# Editing a nanobody against a Saprolegniaceae thioesterase

The target was a thioesterase from Saprolegniaceae: MTIPRVMWNMLSGVVRRRVNKPAPGCLMDRPSIWKTRIGFIDTDLNVHLNNASYLTQMELAIWYAVAHTGILDRVLAKRWYFLIGSQAIRYRHQIPPLRPIEVHTQTIYWDDTWVYLQARFVCPGTGKLYAEGLSRITLRHGRDTVHPTNMFDVVYQVETGEKQYVQPEMPDVIRDYLAWDASSAVSMKEYALEPTPRLPLTSSFNLPWEKL

The starting nanobody, numbered sequentially along the chain like the target: QVQLVESGGGSVQAGGSLRLSCAASGSTSKIQVMGWFRQAPGKEREGVAALLTWNDKPYYADSVKGRFTVSLDNAKNTVYLQMNSLKPEDTALYYCAAKVRGWGGYLEPEDYDYWGQGTQVTVSA

Structure prediction before any mutation:
Amino acid sequence: MTIPRVMWNMLSGVVRRRVNKPAPGCLMDRPSIWKTRIGFIDTDLNVHLNNASYLTQMELAIWYAVAHTGILDRVLAKRWYFLIGSQAIRYRHQIPPLRPIEVHTQTIYWDDTWVYLQARFVCPGTGKLYAEGLSRITLRHGRDTVHPTNMFDVVYQVETGEKQYVQPEMPDVIRDYLAWDASSAVSMKEYALEPTPRLPLTSSFNLPWEKL
Amino acid sequence: QVQLVESGGGSVQAGGSLRLSCAASGSTSKIQVMGWFRQAPGKEREGVAALLTWNDKPYYADSVKGRFTVSLDNAKNTVYLQMNSLKPEDTALYYCAAKVRGWGGYLEPEDYDYWGQGTQVTVSA
């Protein structure tokens, strides 16, 4: 059950913002750093962080980051919501239970619709990289897509329109991720055209709270 | 372009101390991490210490934790490596490196963008 954990990490981010407001550019020019510890519930039978739990930690780190940077306040005030389109993760080393870890979350690319957040699972003492993940996220208001730059003023702590945002050069990892995403979309469309099943909608991946 | 120049290497007896310096010049505003690496003869280059430039958060290899300290002087764009309680195993060519990209690990050589020429540290028994 992730709802209580999401609410807790949002609260943690809000409190951390009050105590130690991040410098402008956190989450964009440099990572948001979320410190946590792996519980036994998050481990598999080999007493290591199971693969599904990495996605949970990535999501919790994002909720912390949006709360800590002040994005959450903007989202609630504007009645926006975000939707995760896809995620990917590459594992390198297992993480034992109860070990402190850091999840470093940073925007590494964006376009007119999507923000691409990188998550790095690192050892607090050595910076050893346990795993690296990507989350492809869009911001919505009703049925409309909100351009990602609408959040950047909050991150840079400037007034709307005071700063110009330059789209970064696309990293190779994002190009390859987008190639996979495009192939997946084609594959899913081909399945929907099969004569046997009736699929609901091409937007069936919308989250339950996104009422149409 | 970023140029990195190391200094402060030399010979010291076991248990001694040295302080390495690395001066960065050029386009230094985009540097996210300054790192120290070392390579002993016949071995692969390994991470020693790294420092996040915006919050001074350090990372250390387990083999040097508690003995080495990395620090940054932003006014001079210079990173330091204070090496205490030196051991013969610390003998290596020490490199300064700078990371401008936002992915990968902090003590992984393949994740760094700019490199210095290196300075020799020799620890005699």

All structures and effects described here were computed, with scoring at the binding interface, and none was measured.

## Candidate 1: binder positions 103, 105 and 106

Changing tryptophan 103 to tyrosine, glycine 105 to alanine and tyrosine 106 to leucine, all in CDR3, scored far below the parent, the starting design. No reliable pose emerged. Trp103 and Gly105 had only grazed the target, whereas Tyr106 had hydrogen-bonded to target His104 and Arg120 and packed against both and Gly127. Leucine's side chain cannot hydrogen-bond, making it a plausible but unproven cause.

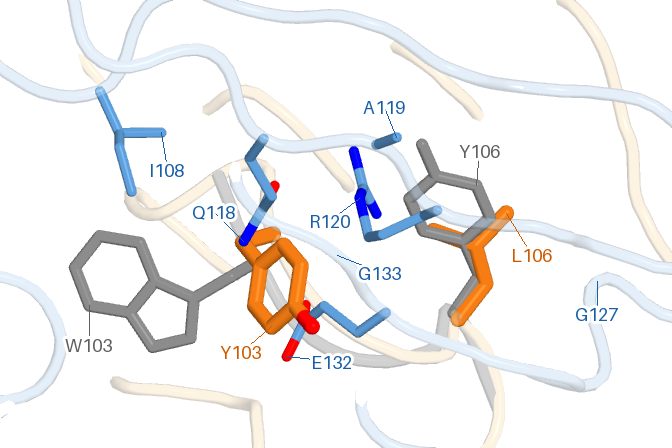
Tryptophan 103 to tyrosine and tyrosine 106 to leucine, laid onto the parent's pose, with old side chains gray, new ones orange and target residues, including Gln118, Arg120 and Gly127, blue. The close-ups each come from a single predicted structure, whose polar contacts are dashed; only those that persist from model to model count as bonds in the text.

## Candidate 2: binder positions 54, 59 and 103

Predicted affinity fell sharply with tryptophan 54 to arginine, tyrosine 59 to glutamine and tryptophan 103 to phenylalanine. The complex could not be modelled confidently. In the parent's CDR2, Trp54 had rested on target Arg30 and Pro31, while Tyr59 had hydrogen-bonded to target Glu102 and His104 and lain along the Pro124–Gly127 loop. Losing that ring, or bringing a positive charge near Arg30, could each have been costly.

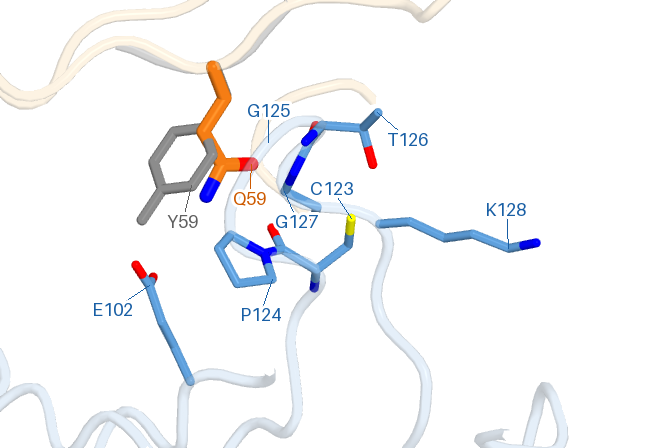
Tyrosine 59 to glutamine, laid onto the parent's pose, beside target Glu102 and the Pro124–Gly127 loop.

## Candidate 3: binder positions 59 and 107

Tyrosine 59 to serine with leucine 107 to tyrosine was predicted to be very harmful, and the pose became uncertain. Serine kept a hydroxyl, but probably on too short a side chain to replace tyrosine's bonds and packing. CDR3's Leu107 had packed against target Thr126, so both edits affected contacts with the same loop.

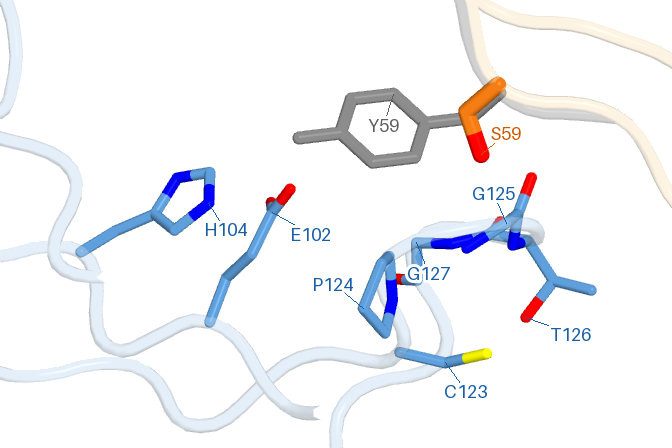
Tyrosine 59 to serine, laid onto the parent's pose, near target Glu102, His104 and Pro124–Gly127.

## Candidate 4: binder positions 103 and 111

The candidate with tryptophan 103 to lysine and aspartate 111 to asparagine was predicted to bind much more weakly. It had no dependable pose. Trp103 had only brushed the target around Ile108 and Arg120, and Asp111, also in CDR3, had made no lasting contact, so the contacts did not explain the loss.

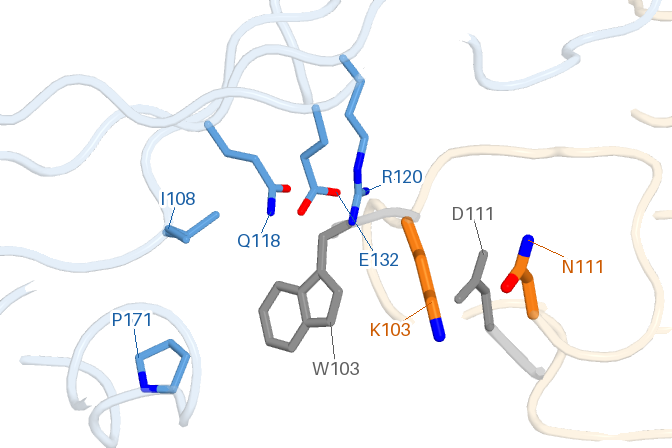
Tryptophan 103 to lysine and aspartate 111 to asparagine, with target Ile108, Gln118, Arg120, Glu132 and Pro171.

## Candidate 5: binder position 59

On its own, tyrosine 59 to valine had a strongly negative predicted effect. The binder could no longer be placed with confidence. Valine offered neither a hydroxyl for target Glu102 and His104 nor a flat ring for the Pro124–Gly127 loop. This isolated edit suggested that losing Tyr59 could have been enough to account for candidates 2 and 3.

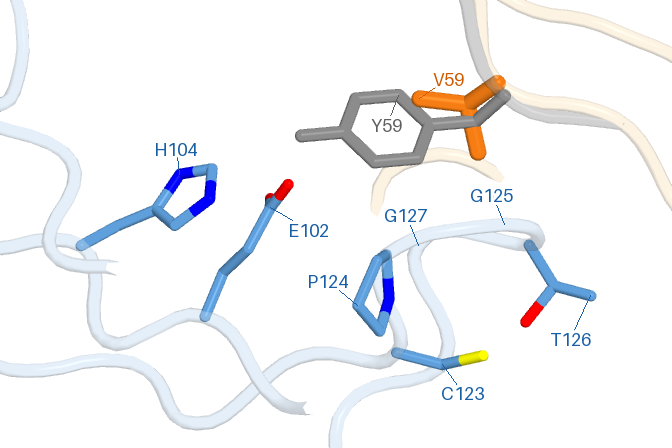
Tyrosine 59 to valine, laid onto the parent's pose, with target Glu102, His104 and Pro124–Gly127.

## Candidate 6: binder positions 52, 59 and 104

Leucine 52 to alanine, tyrosine 59 to isoleucine and glycine 104 to serine together scored far below the parent. Again no convincing pose appeared. CDR2's Leu52 had made slight contact with target Ile33, and the backbone of CDR3's Gly104 had hydrogen-bonded to target Glu132. Isoleucine probably shared valine's shortcomings, although the other edits may have contributed.

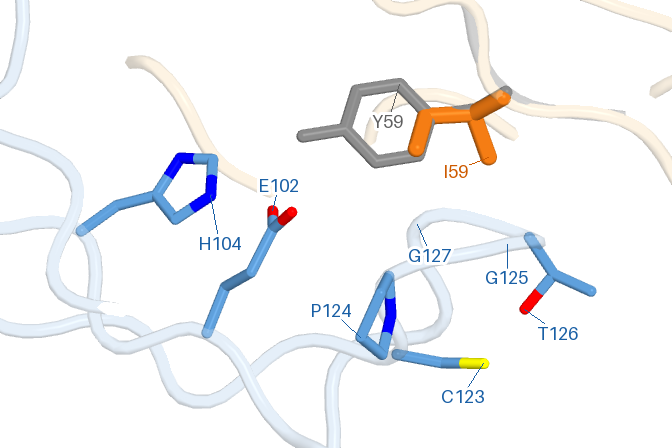
Tyrosine 59 to isoleucine, laid onto the parent's pose, near target Glu102, His104 and Pro124–Gly127.

## Candidate 7: binder positions 99, 100 and 102

Predicted affinity rose with lysine 99 to leucine, valine 100 to glutamate and glycine 102 to proline, and this candidate became the parent. Gly102 had made a backbone hydrogen bond to target Arg120; Pro102 made one to target Gln118 and packed against target Ile108. Leu99 gained a faint contact with Arg120, while position 100 still had no steady partner. Proline may have stiffened CDR3 and added nonpolar contact, but its share of the gain was not isolated.

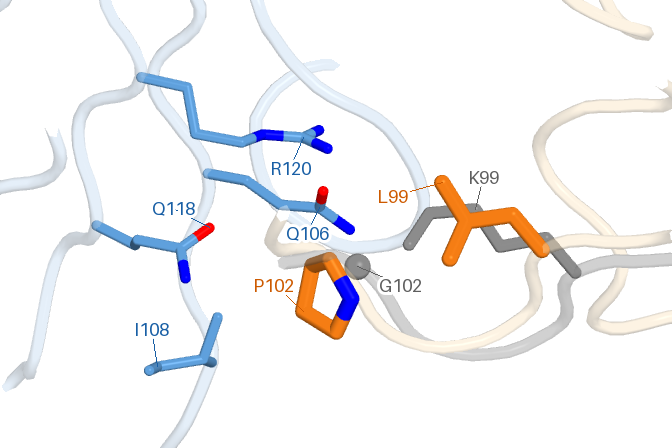
Glycine 102 to proline and lysine 99 to leucine, with target Gln106, Ile108, Gln118 and Arg120.

## Candidate 8: binder position 111

Aspartate 111 to phenylalanine was predicted to be helpful and was carried forward. In the new parent, Asp111 had formed a salt bridge with target Arg92, whereas Phe111 made no steady contact. Binder Pro102 also lost its bond to target Gln118. These losses did not explain the gain, though they suggested that this salt bridge was dispensable.

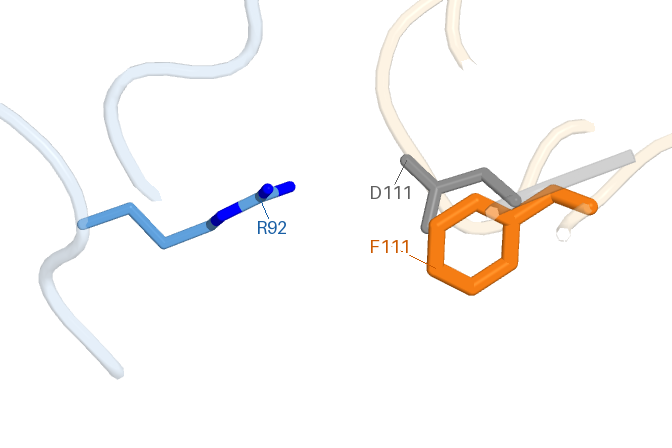
Aspartate 111 to phenylalanine, with target Arg92.

## Candidate 9: binder positions 52, 59 and 102

With leucine 52 to tyrosine, tyrosine 59 to asparagine and proline 102 to aspartate, predicted affinity fell steeply. No pose was trustworthy. Leu52 had skimmed target Ile33 and His104, and Pro102 had by now packed against target Arg120 and bonded to it through the backbone. Asparagine probably could not both cover the target loop and reach target Glu102 as Tyr59 had, though any of the edits could have contributed.

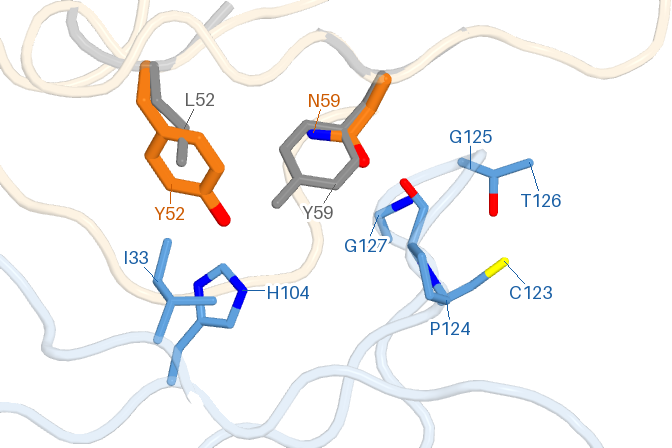
Tyrosine 59 to asparagine and leucine 52 to tyrosine, laid onto the parent's pose, near target Ile33, His104 and Pro124–Gly127.

## Candidate 10: binder positions 32 and 102

The predicted effect of glutamine 32 to glutamate with proline 102 to glycine was strongly negative. CDR1's Gln32 had hydrogen-bonded to the backbone of target Asp29, but Glu32 only grazed that region. Glutamate lacks the amide hydrogen-bond donor and may have been repelled by the aspartate. Gly102 kept the backbone bond to target Arg120 but lost the packing, and binder Trp103 shifted its packing from target Pro171 to Gln118. Either edit could have driven the fall.

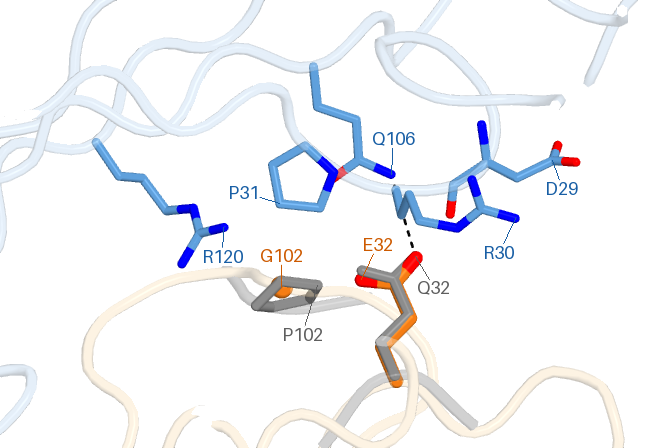
Glutamine 32 to glutamate and proline 102 to glycine, with target Asp29, Arg30, Pro31, Gln106 and Arg120.

## Candidate 11: binder positions 104 and 107

Glycine 104 to proline combined with leucine 107 to glutamine scored far below the parent. The binder's placement became uncertain. Gly104 had lightly contacted target Arg120 and Leu129, and Leu107 target Thr126. Such slight contacts explained little, although proline may have forbidden a CDR3 backbone shape that glycine allowed.

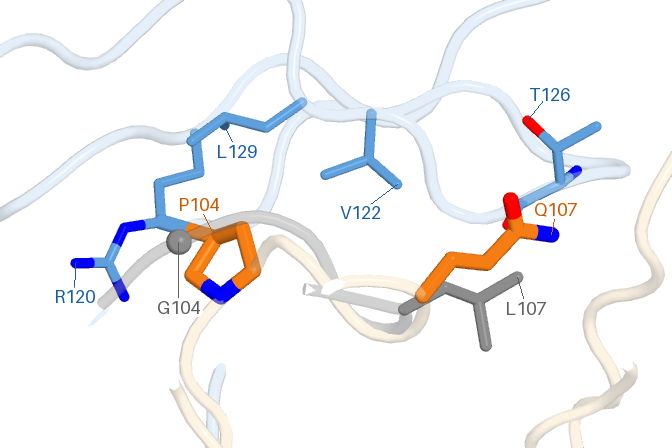
Glycine 104 to proline and leucine 107 to glutamine, with target Arg120, Val122, Thr126 and Leu129.

## Candidate 12: binder position 106

Tyrosine 106 to glutamate alone was predicted to be very harmful. It left no credible pose. Tyr106 had hydrogen-bonded to target His104 and Arg120, made a backbone bond with target Gly127, and packed against each of them. Glutamate could in principle pair with arginine, but charge apparently did not replace the ring and hydroxyl, a reading that also fitted the leucine in candidate 1.

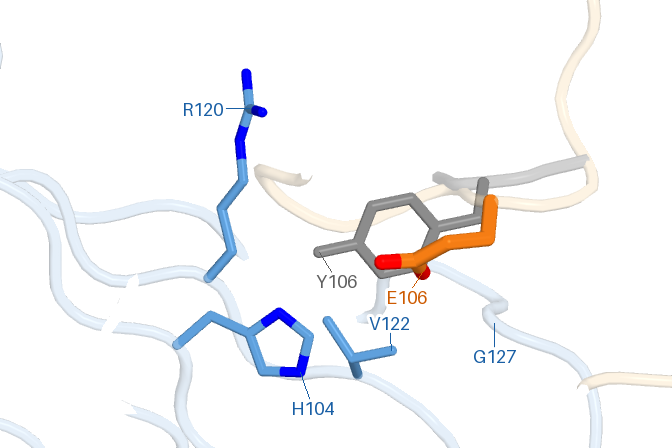
Tyrosine 106 to glutamate, with target His104, Arg120, Val122 and Gly127.

## Candidate 13: binder position 101

The candidate with arginine 101 to serine was predicted to bind more weakly. From CDR3, Arg101 had hydrogen-bonded to the backbone of target Thr107 and packed against target Ile108. Serine, probably too short to reach, made no steady contact. Binder Pro102 and Trp103 gained contacts with target Gln118, and binder Gly104 with target Glu132, but these did not compensate.

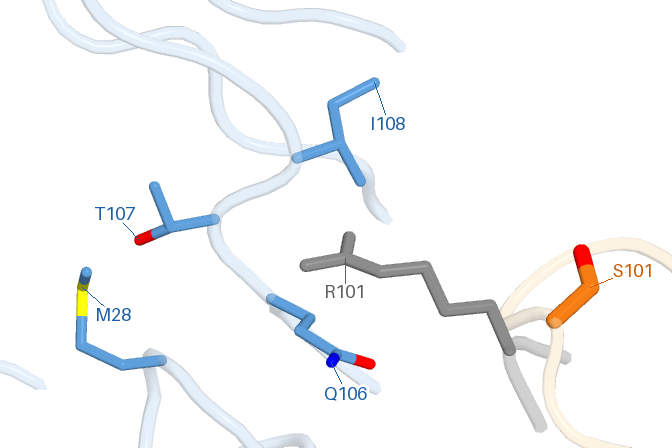
Arginine 101 to serine, with target Met28, Gln106, Thr107 and Ile108.

## Candidate 14: binder position 57

Predicted affinity fell when lysine 57 was changed to methionine. CDR2's Lys57 had formed a salt bridge with target Glu102 and a hydrogen bond to the backbone of target Pro124. Methionine packed against target Ile33 instead, and binder Pro102 gained packing on target Gln106. Lysine's charged tip appeared to be worth more than this added packing.

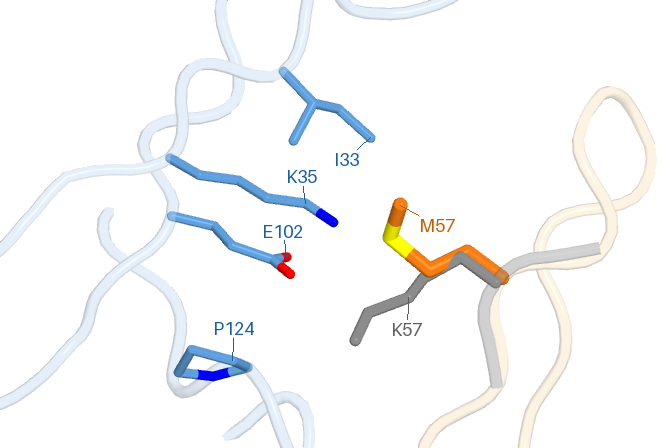
Lysine 57 to methionine, with target Ile33, Lys35, Glu102 and Pro124.

## Candidate 15: binder positions 54 and 103

Tryptophan 54 to histidine with tryptophan 103 to lysine scored above the parent and was kept. His54 still packed against target Arg30 but no longer against Pro31. Trp103 had packed against target Ile108, Pro171 and Val173, whereas Lys103 merely brushed target Arg120. Elsewhere, binder Gln32 gained a hydrogen bond to target Gln106, and binder Asn55 bonded to the backbone of target Pro31 and packed against Ile33. The smaller ring at 54 may have let CDR2 settle closer, but neither edit was tested alone. Lys103 had also appeared in candidate 4, so its effect probably depended on the accompanying residues.

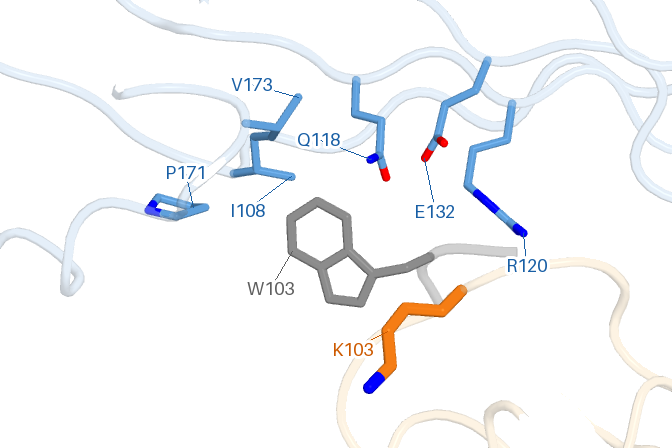
Tryptophan 103 to lysine, with target Ile108, Gln118, Arg120, Glu132, Pro171 and Val173.

## The final design and what the target favors

Candidate 15 was the best design, scoring far above the start with a confidently predicted interface. It carried His54, Leu99, Glu100, Pro102, Lys103 and Phe111.

Final sequence: QVQLVESGGGSVQAGGSLRLSCAASGSTSKIQVMGWFRQAPGKEREGVAALLTHNDKPYYADSVKGRFTVSLDNAKNTVYLQMNSLKPEDTALYYCAALERPKGGYLEPEFYDYWGQGTQVTVSA

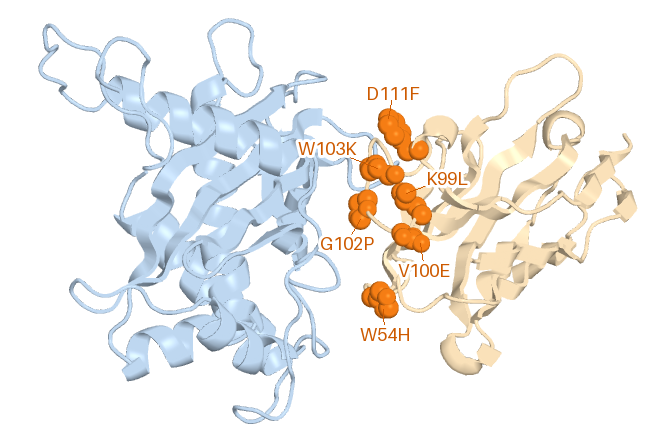
The final complex, with the target pale blue, the binder pale orange and side chains that differ from the start as orange spheres.

The predictions most clearly favored tyrosines at binder positions 59 and 106. Their rings packed along the target's Pro124–Gly127 loop, with hydrogen bonds from Tyr59 to target Glu102 and His104 and from Tyr106 to target His104 and Arg120. They also favored a positive side chain at binder 57, facing target Glu102, and arginine over serine at 101, although Arg101 was not among the final design's main contacts.

Support was less direct for an amide at binder 32, a small ring at 54, proline at 102 and glycine at 104, since these were only changed alongside other edits. Binder Asn55 on target Pro31 and Ile33, Tyr60 on target Gly125, Leu107 on target Thr126 and Glu108 paired with target Arg92 completed the interface. Position 103 did not need tryptophan in the final design, and 111 favored phenylalanine over aspartate for unclear reasons.

The predictions argued against non-aromatic replacements for either tyrosine, removing the charge at binder 57 and shortening the side chain at 101. More tentatively, they disfavored an acid near target Asp29 and proline at binder 104.